Side-chain requirements of a nanobody against an LprI family protein

A helix rich in alanine and glycine offers a binder little to grip, while a neighbouring polar loop must give up water to be bound. This was the problem posed by the site on a lysozyme inhibitor LprI family protein from Pleomorphomonadaceae. All structures and binding effects described here were computed rather than measured.

The target sequence was: MTVCRRVVFSVLALTMATLSPAAGRAADPSFDCDRPKGEIETLICGDDELAALDVELAKAFAGALARSAANNVQDLRSSQDDWVKARNACRQADDKRGCAIDAYRKRLGEI

The starting nanobody was: QVQLVESGGGLVQAGGSLRLSCAASGRTDIIDYMGWFRQAPGKEREFVAAINISSGSTYYADSVKGRFTISRDNAKNTVYLQMNSLKPEDTAVYYCAALLVPSFNPRHPKIYFYWGQGTQVTVSS

This is the structural model for those sequences.
Amino acid sequence: MTVCRRVVFSVLALTMATLSPAAGRAADPSFDCDRPKGEIETLICGDDELAALDVELAKAFAGALARSAANNVQDLRSSQDDWVKARNACRQADDKRGCAIDAYRKRLGEI
Amino acid sequence: QVQLVESGGGLVQAGGSLRLSCAASGRTDIIDYMGWFRQAPGKEREFVAAINISSGSTYYADSVKGRFTISRDNAKNTVYLQMNSLKPEDTAVYYCAALLVPSFNPRHPKIYFYWGQGTQVTVSS
């Protein structure tokens, strides 16, 4: 009986410690996830579905700006700022994720 | 409704300089950032620099800090990228892009929805 088999287990344990930062774990929304502004942005940065909705809304809002008359641009930006505050109020919901998803989908229908 | 036209690319020896220009037209009133991105063959498009149109605040990739300077001329709706101390690794197609929302991350290409055609920069060793 050879002692060499016990050494193999120690080497295999070291190869399992390859920590790839979860580049796929960090979702990719429109805002900077290195500095999320509060609990809801933190939630979005960890959730691929929410981040995809955020990018979709970003594109829809850019389209709304491009279609708007020049004298309506500031009102449209203000309504978007108000919507962001409403989304962030989801921190107070029992189902924060569901609240945020609903906020994105409702806003996509409005703009 | 926003059009971007790059110019100023070309062939230059390592250590040389180039100045890129990007002229914006159309709905320039809705532009919040203008940025430069670059793409080498077989690579993903990467951030180079951005400038906030109203505040003049600037952002740079670490790989270009101290060598490249982004600036703007509001009267001409034009941004510039002064590229100094060029390296062969700077060889790419350089794209101008416009970002319409100030709360968006100016480093992320996915939220820039208006792009120029690109201008080739080639740095020979």
């Amino acid at each position: 009986m050879t002692v060499c088999r016990r050494v193999v287990f120690s080497v295999l344990a070291l190869t399992m410690a390859t920590l790839s930062p979860a580049a796929g774990r960090a979702a990719d929304p429109s805002f900077d996830c290195d500095r999320p502004k509060g609990e809801i942005e933190t939630l979005i940065c960890g959730d691929d579905e929410l981040a995809a909705l955020d990018v979709e809304l970003a594109k829809a809002f850019a389209g709304a700006l491009a279609r708007s008359a020049a004298n309506n641009v500031q009102d449209l930006r203000s309504s978007q700022d108000d919507w962001v505050k409403a989304r962030n109020a989801c921190r107070q919901a029992d189902d924060k994720r569901g609240c945020a998803i609903d906020a994105y989908r409702k806003r996509l229908g409005e703009i | 409704q926003v059009q971007l036209v790059e110019s100023g690319g070309g062939l230059v020896q390592a250590g040389g300089s180039l100045r890129l220009s990007c002229a914006a037209s159309g709905r320039t009133d809705i532009i919040d950032y203008m940025g430069w991105f670059r793409q080498a063959p077989g690579k993903e498009r990467e951030f180079v620099a951005a400038i906030n149109i109203s505040s003049g605040s600037t952002y740079y990739a670490d790989s270009v800090k101290g060598r490249f300077t982004i600036s703007r001329d509001n009267a001409k709706n034009t941004v510039y990228l002064q590229m100094n101390s060029l390296k062969p690794e700077d060889t790419a197609v350089y794209y101008c892009a416009a970002l319409l929302v100030p709360s968006f991350n100016p480093r992320h290409p996915k939220i820039y929805f208006y792009w120029g055609q690109g201008t080739q920069v080639t740095v020979s060793s």

Residues are numbered sequentially along each chain, not by an antibody convention. The binder's CDR3 spanned the target loop at D28 to D32 and the helical face around A58 to A66, while CDR1 lay toward V73 and R77. Each step was compared with the baseline, the best design up to that point.

The first step introduced R27A/L100F/F113L. Binder R27 had hydrogen bonded to the backbone of target A66 and S68, L100 had met A62 and R77, and F113 had covered A58, K59 and A62. These mutations severely compromised predicted affinity. No reliable complex emerged, so the loss could not be traced to any one of them.

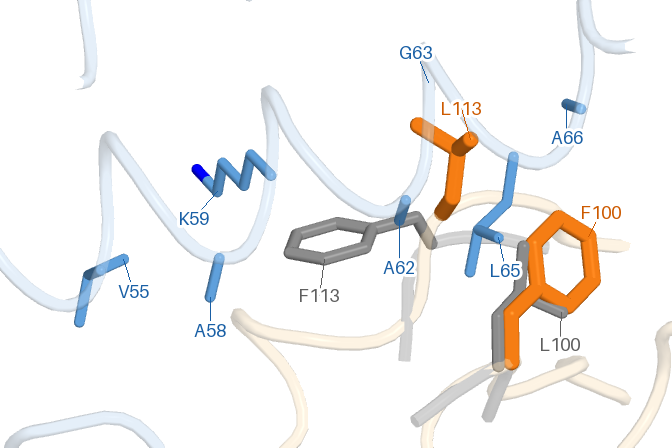
L100F and F113L near target A58, K59, A62 and L65, with old side chains in gray, new ones in orange and target residues in blue. Each close-up shows one of several predicted models, with close polar atoms joined by dashes; some don't hold up in repeat predictions, and the text doesn't count them.

Next came I30E/N105V/K110N. Binder I30 had rested against target L65, A66 and V73, N105 had lain along S30 to D32, and K110 had formed a salt bridge with D28. The binder bearing these mutations was predicted to engage the target far less tightly than the baseline. Its placement was uncertain, although a carboxylate at position 30 plausibly suited its nonpolar surroundings poorly.

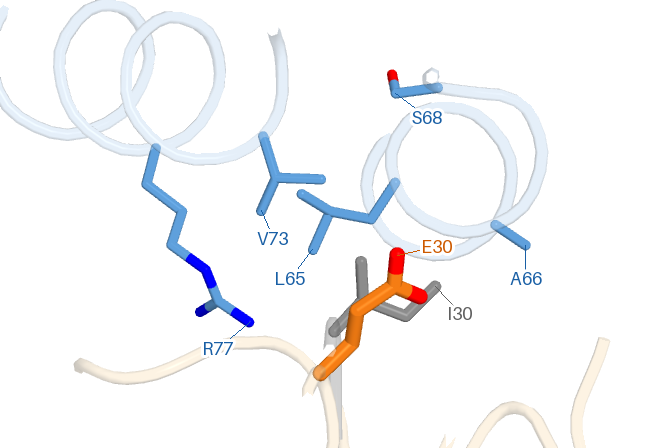
I30E beside target L65, A66, V73 and R77.

N105S shortened a CDR3 residue that had contacted target F31 and D32 and shared a backbone-to-backbone hydrogen bond with S30. With this variant, binding was expected to decrease. Serine kept the side-chain contacts but lost the hydrogen bond, suggesting that asparagine helped hold the main chain in position.

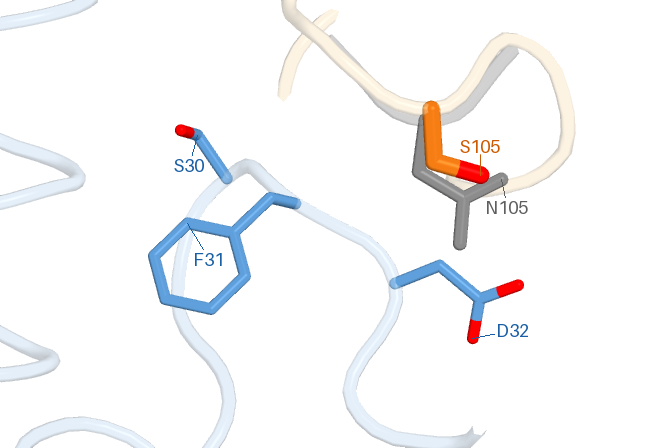
N105S beside target S30, F31 and D32.

F113Y added a hydroxyl to the binder ring lying over target A58, K59 and A62. The modelled association improved greatly, and this variant became the baseline. The ring now covered A62, G63 and A66, while binder I30 left L65 and A66, and R27 traded its bond to A66 for contact with A70. The small helix residues probably offered a flat seat for the ring, though no hydrogen bond accounted for the hydroxyl's benefit.

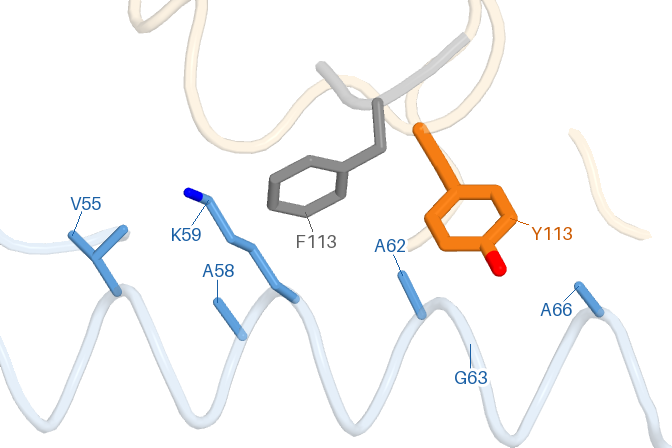
F113Y along the target helix at A58, K59, A62, G63 and A66.

In I111L/Y113R/Y114V, the replaced CDR3 residues had respectively touched target S30, covered A62, G63 and A66, and grazed A66. The predicted effect on binding was strongly negative. The complex could not be modelled with confidence; removing adjacent aromatic rings from the helix was a possible cause, but was not tested apart from I111L.

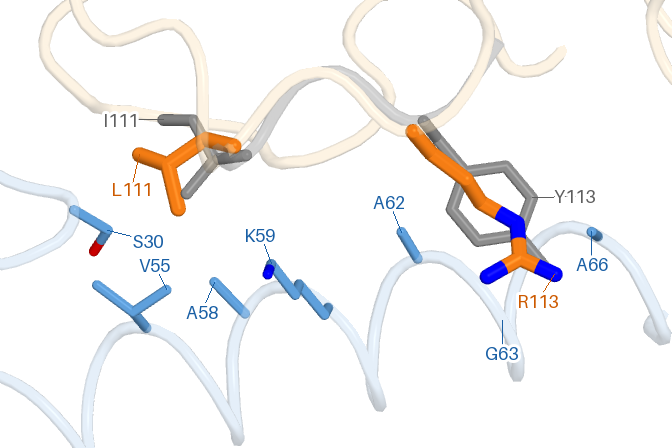
Y113R and I111L with target S30, A62, G63 and A66.

N105K put a long cation in place of the binder asparagine that lay against target S30, F31 and D32. Predicted binding dropped sharply. Lysine gained a salt bridge with D28 and still touched D32, but lost S30 and F31, and binder F104 came away from S30 and A58. The ion pair apparently could not repay the disturbed fit along the loop.

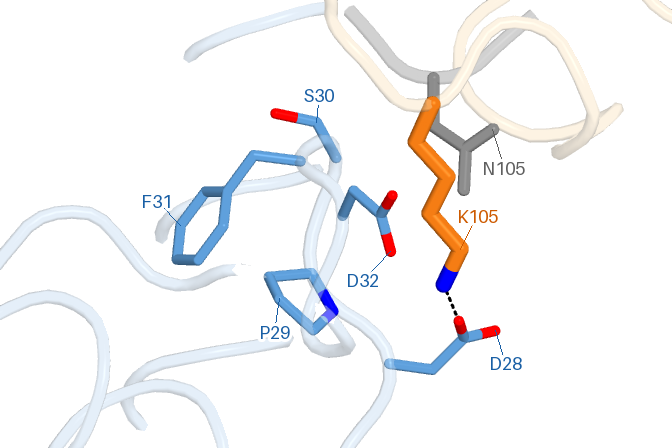
N105K beside the target loop from D28 to D32.

Y113W enlarged the binder ring seated on target A62, G63 and A66. The mutation compromised predicted affinity. Tryptophan retained those partners and also reached K59, so the contacts alone did not explain the decline.

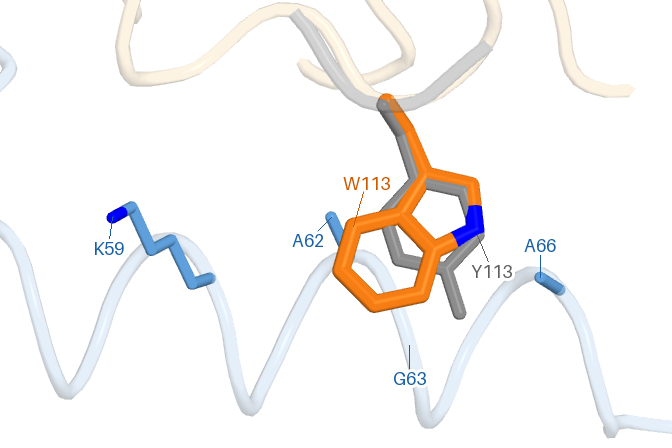
Y113W over target K59, A62, G63 and A66.

F104Y altered the CDR3 phenylalanine that touched both target S30 and A58. The resulting binder was predicted to engage the target more tightly and became the baseline, retaining F113Y. Tyrosine preserved the ring's contacts and added a hydrogen bond to the A58 backbone. Its hydroxyl probably supplied that bond, anchoring the ring between loop and helix.

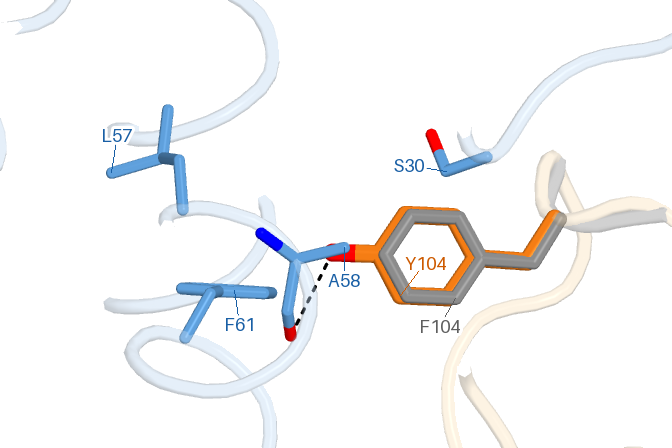
F104Y among target S30, L57, A58 and F61.

The following step combined D32N/Y104G/Y113W. Binder D32, in CDR1, had formed a salt bridge with target R77, Y104 had bridged S30 and A58, and Y113 had covered A62, G63 and A66. Binding was expected to decrease relative to the baseline. N32 found no lasting partner, G104 only brushed S30, and W113 shifted toward K59, while binder I30, L100 and V101 lost their links to V73, R77 and F61. Each mutation could have contributed.

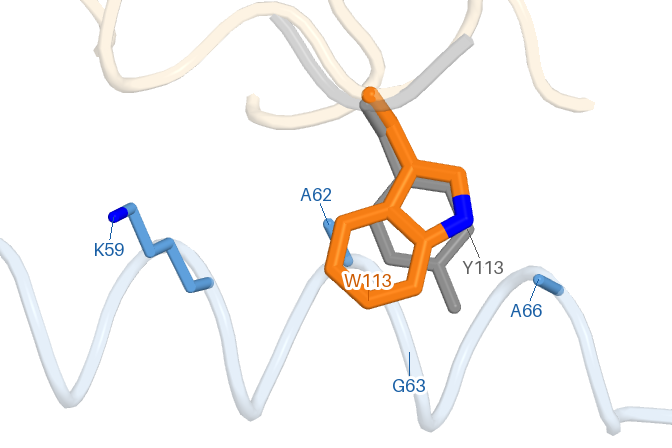
Y113W with target K59, A62, G63 and A66.

V101A trimmed the binder side chain resting on target F61. The modelled association deteriorated. Alanine still reached F61, but presumably buried less of its ring; elsewhere, binder I30 regained A66 as Y113 lost it.

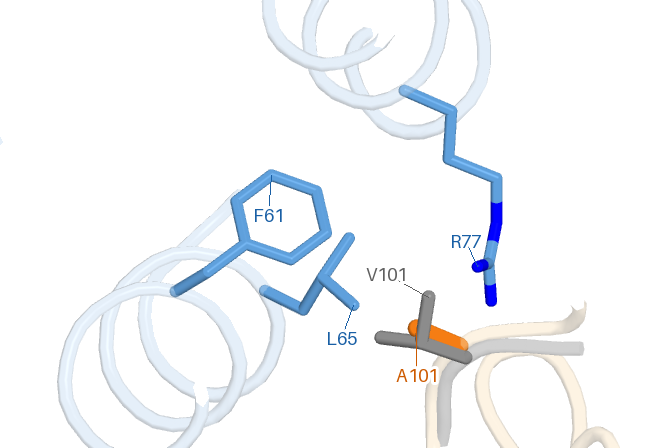
V101A near target F61, L65 and R77.

R27I/D32S/H108P replaced binder residues that had bonded, respectively, to the backbone of target S68, the charge of R77, and the backbone of D28 and P29. The computed effect on binding was strongly negative. No dependable arrangement of the chains was found, perhaps because polar anchors were removed at both ends of the site at once.

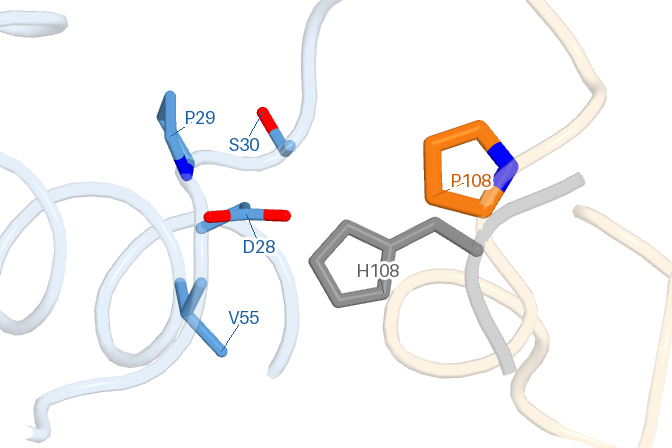
H108P near target D28, P29, S30 and V55.

I30W enlarged the CDR1 residue that touched target V73 and hydrogen bonded through its backbone to R77. Predicted binding dropped steeply. Tryptophan still met V73, but the bond to R77 disappeared and binder R27 left A70, suggesting that the bulky indole displaced CDR1.

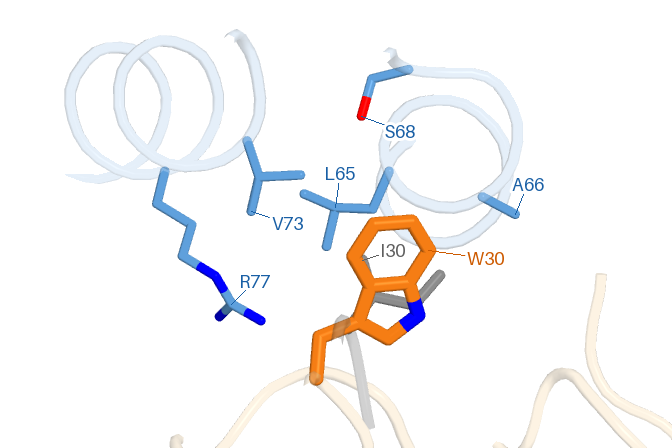
I30W among target L65, A66, V73 and R77.

Y104R/K110H/Y113S changed the binder tyrosines on target S30 and A58 and on A62, G63 and A66, together with a lysine that by now only skimmed V55 and K59. These mutations compromised predicted affinity. In a shifted pose, R104 paired with E41 and bonded to the R35 backbone but lay near the like charge of K37. H110 met A27, D28 and V55, and S113 scarcely reached A62. These contacts apparently did not replace the tyrosines' interactions or the lost bonds from binder D32 to R77 and N105 to S30.

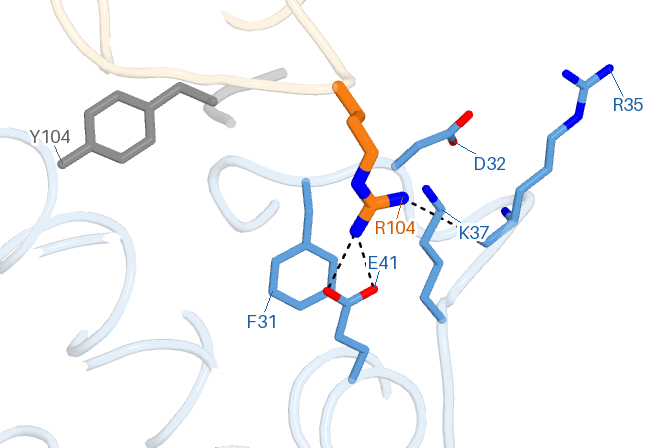
Y104R near target R35, K37 and E41, with the old binder superimposed on the new pose.

D32L/Y104F/K110R acted on the binder's salt bridge to target R77, its ring at S30 and A58, and the lysine near V55 and K59. This binder was predicted to engage the target far less tightly. L32 touched R77 without pairing charges, F104 moved to target D32, and R110 made only glancing contacts. Binder N105 and H108 also lost hydrogen bonds to the loop. Losing the carboxylate and hydroxyl together may have let the binder slip.

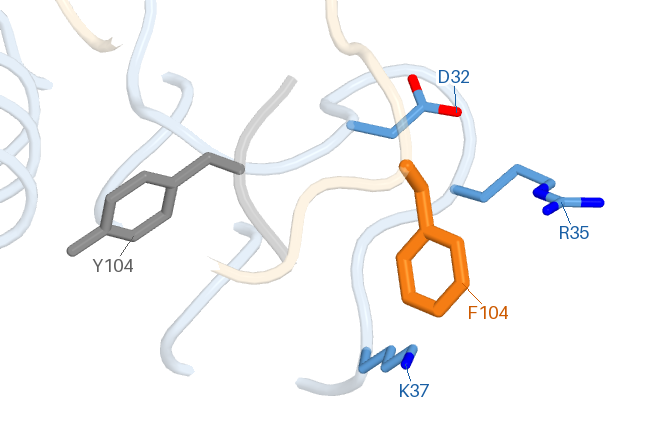
Y104F near target D32, R35 and K37, with the old binder superimposed on the new pose.

Y114N replaced a CDR3 tyrosine that only grazed target A66. Binding was expected to decrease greatly. Asparagine made no persistent target contact, and binder R27 left A70 as I30 gained A66. Such small changes hardly explained the loss; the ring may have supported the binder's own loop conformation.

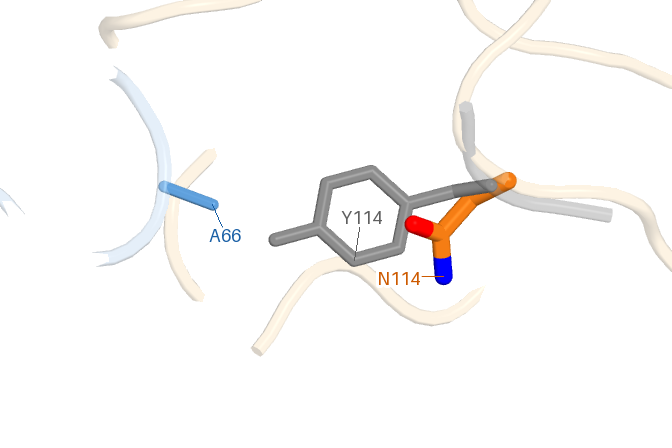
Y114N near target A66.

In P102A/H108N/I111V, binder P102 had brushed target R77, H108 had bonded to the backbone of D28 and P29, and I111 had touched S30. The modelled association improved, and all three mutations joined F104Y and F113Y in the baseline. A102 had no stable partner, N108 kept only the bond to P29, and V111 stayed on S30. The contacts did not account for the gain, and no mutation could be credited individually.

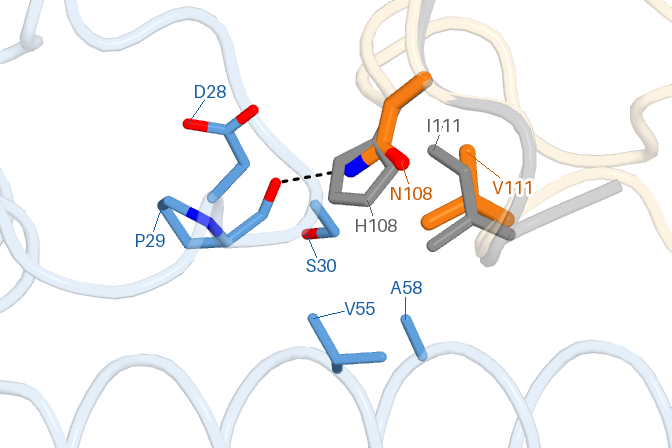
H108N and I111V near target D28, P29, S30 and V55.

Y114W placed a larger ring at the binder position skimming target A66. The predicted effect on binding was essentially neutral, and the baseline was kept. Tryptophan made fuller contact with A66. Set beside Y114N, this suggested that a large aromatic residue mattered more here than the contact itself.

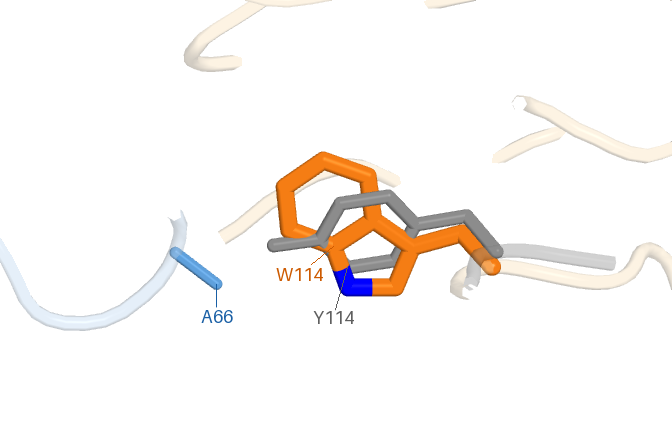
Y114W beside target A66.

L99E/V101A/N105P altered binder L99, which had no regular target partner, V101 on target F61, and N105 along S30 to D32. Predicted binding dropped sharply. Neither E99 nor P105 held the target, A101 only grazed it, and the bonds from binder D32 to R77 and Y104 to A58 were lost. Proline lacks a backbone NH and probably disrupted the loop pairing, although V101A had also been unfavourable alone.

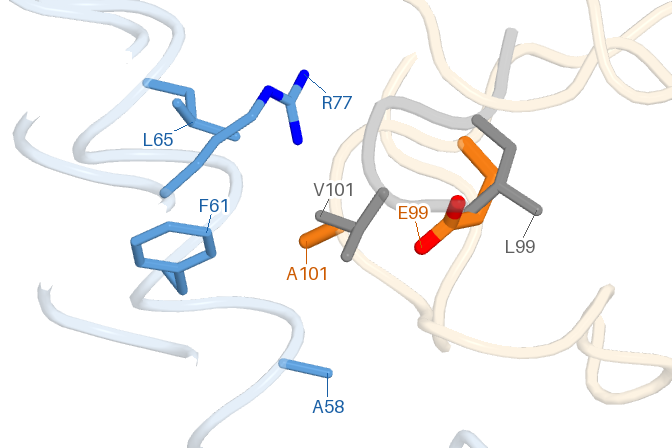
V101A and L99E near target A58, F61, L65 and R77.

D29Y replaced a CDR1 aspartate in marginal contact with target A70 and V73. The mutation left predicted affinity about unchanged and was not carried forward. Tyrosine settled against A70 and binder R27 regained its bond to A66, but R27 lost A70 and I30 lost V73, so gains and losses appeared to cancel.

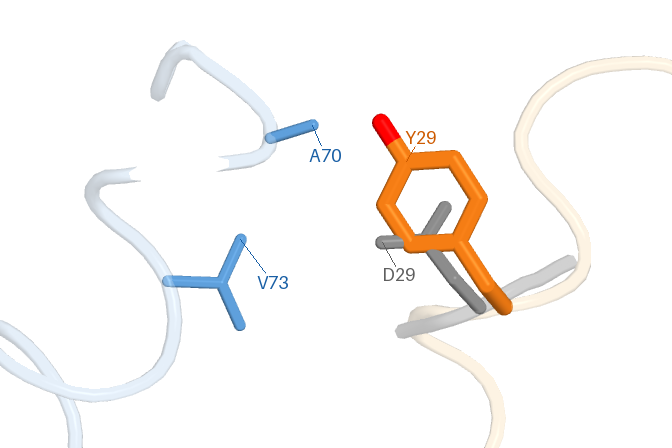
D29Y beside target A70 and V73.

The best design overall carried P102A/F104Y/H108N/I111V/F113Y. It was predicted to bind far better than the starting nanobody, with a confidently modelled interface.

Its sequence was: QVQLVESGGGLVQAGGSLRLSCAASGRTDIIDYMGWFRQAPGKEREFVAAINISSGSTYYADSVKGRFTISRDNAKNTVYLQMNSLKPEDTAVYYCAALLVASYNPRNPKVYYYWGQGTQVTVSS

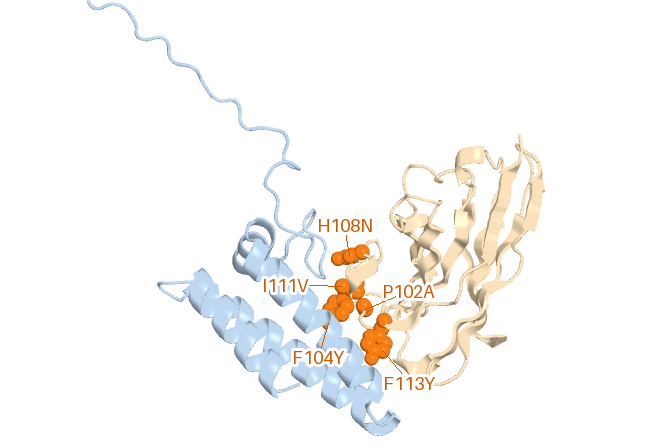
The whole final complex, with the target in pale blue, the binder in pale orange and side chains differing from the start as orange spheres.

Taken together, the predictions favoured tyrosine at binder position 113, lying over target A62, G63 and A66, and at 104, where it could hydrogen bond to the A58 backbone. They favoured asparagine at 105 for main-chain pairing with S30, valine over alanine at 101 against F61, isoleucine over tryptophan at 30 against V73, and an aromatic residue at 114. Binder R27 at the S68 backbone, and D32 and L100 at R77, completed the interface, although these were only mutated in combinations. Positions 108 and 111 accepted smaller residues alongside P102A, and position 29 tolerated tyrosine. The predictions argued against extra bulk at 30 or 113, a small polar residue at 114, and new salt bridges gained at the expense of backbone hydrogen bonds to the target loop.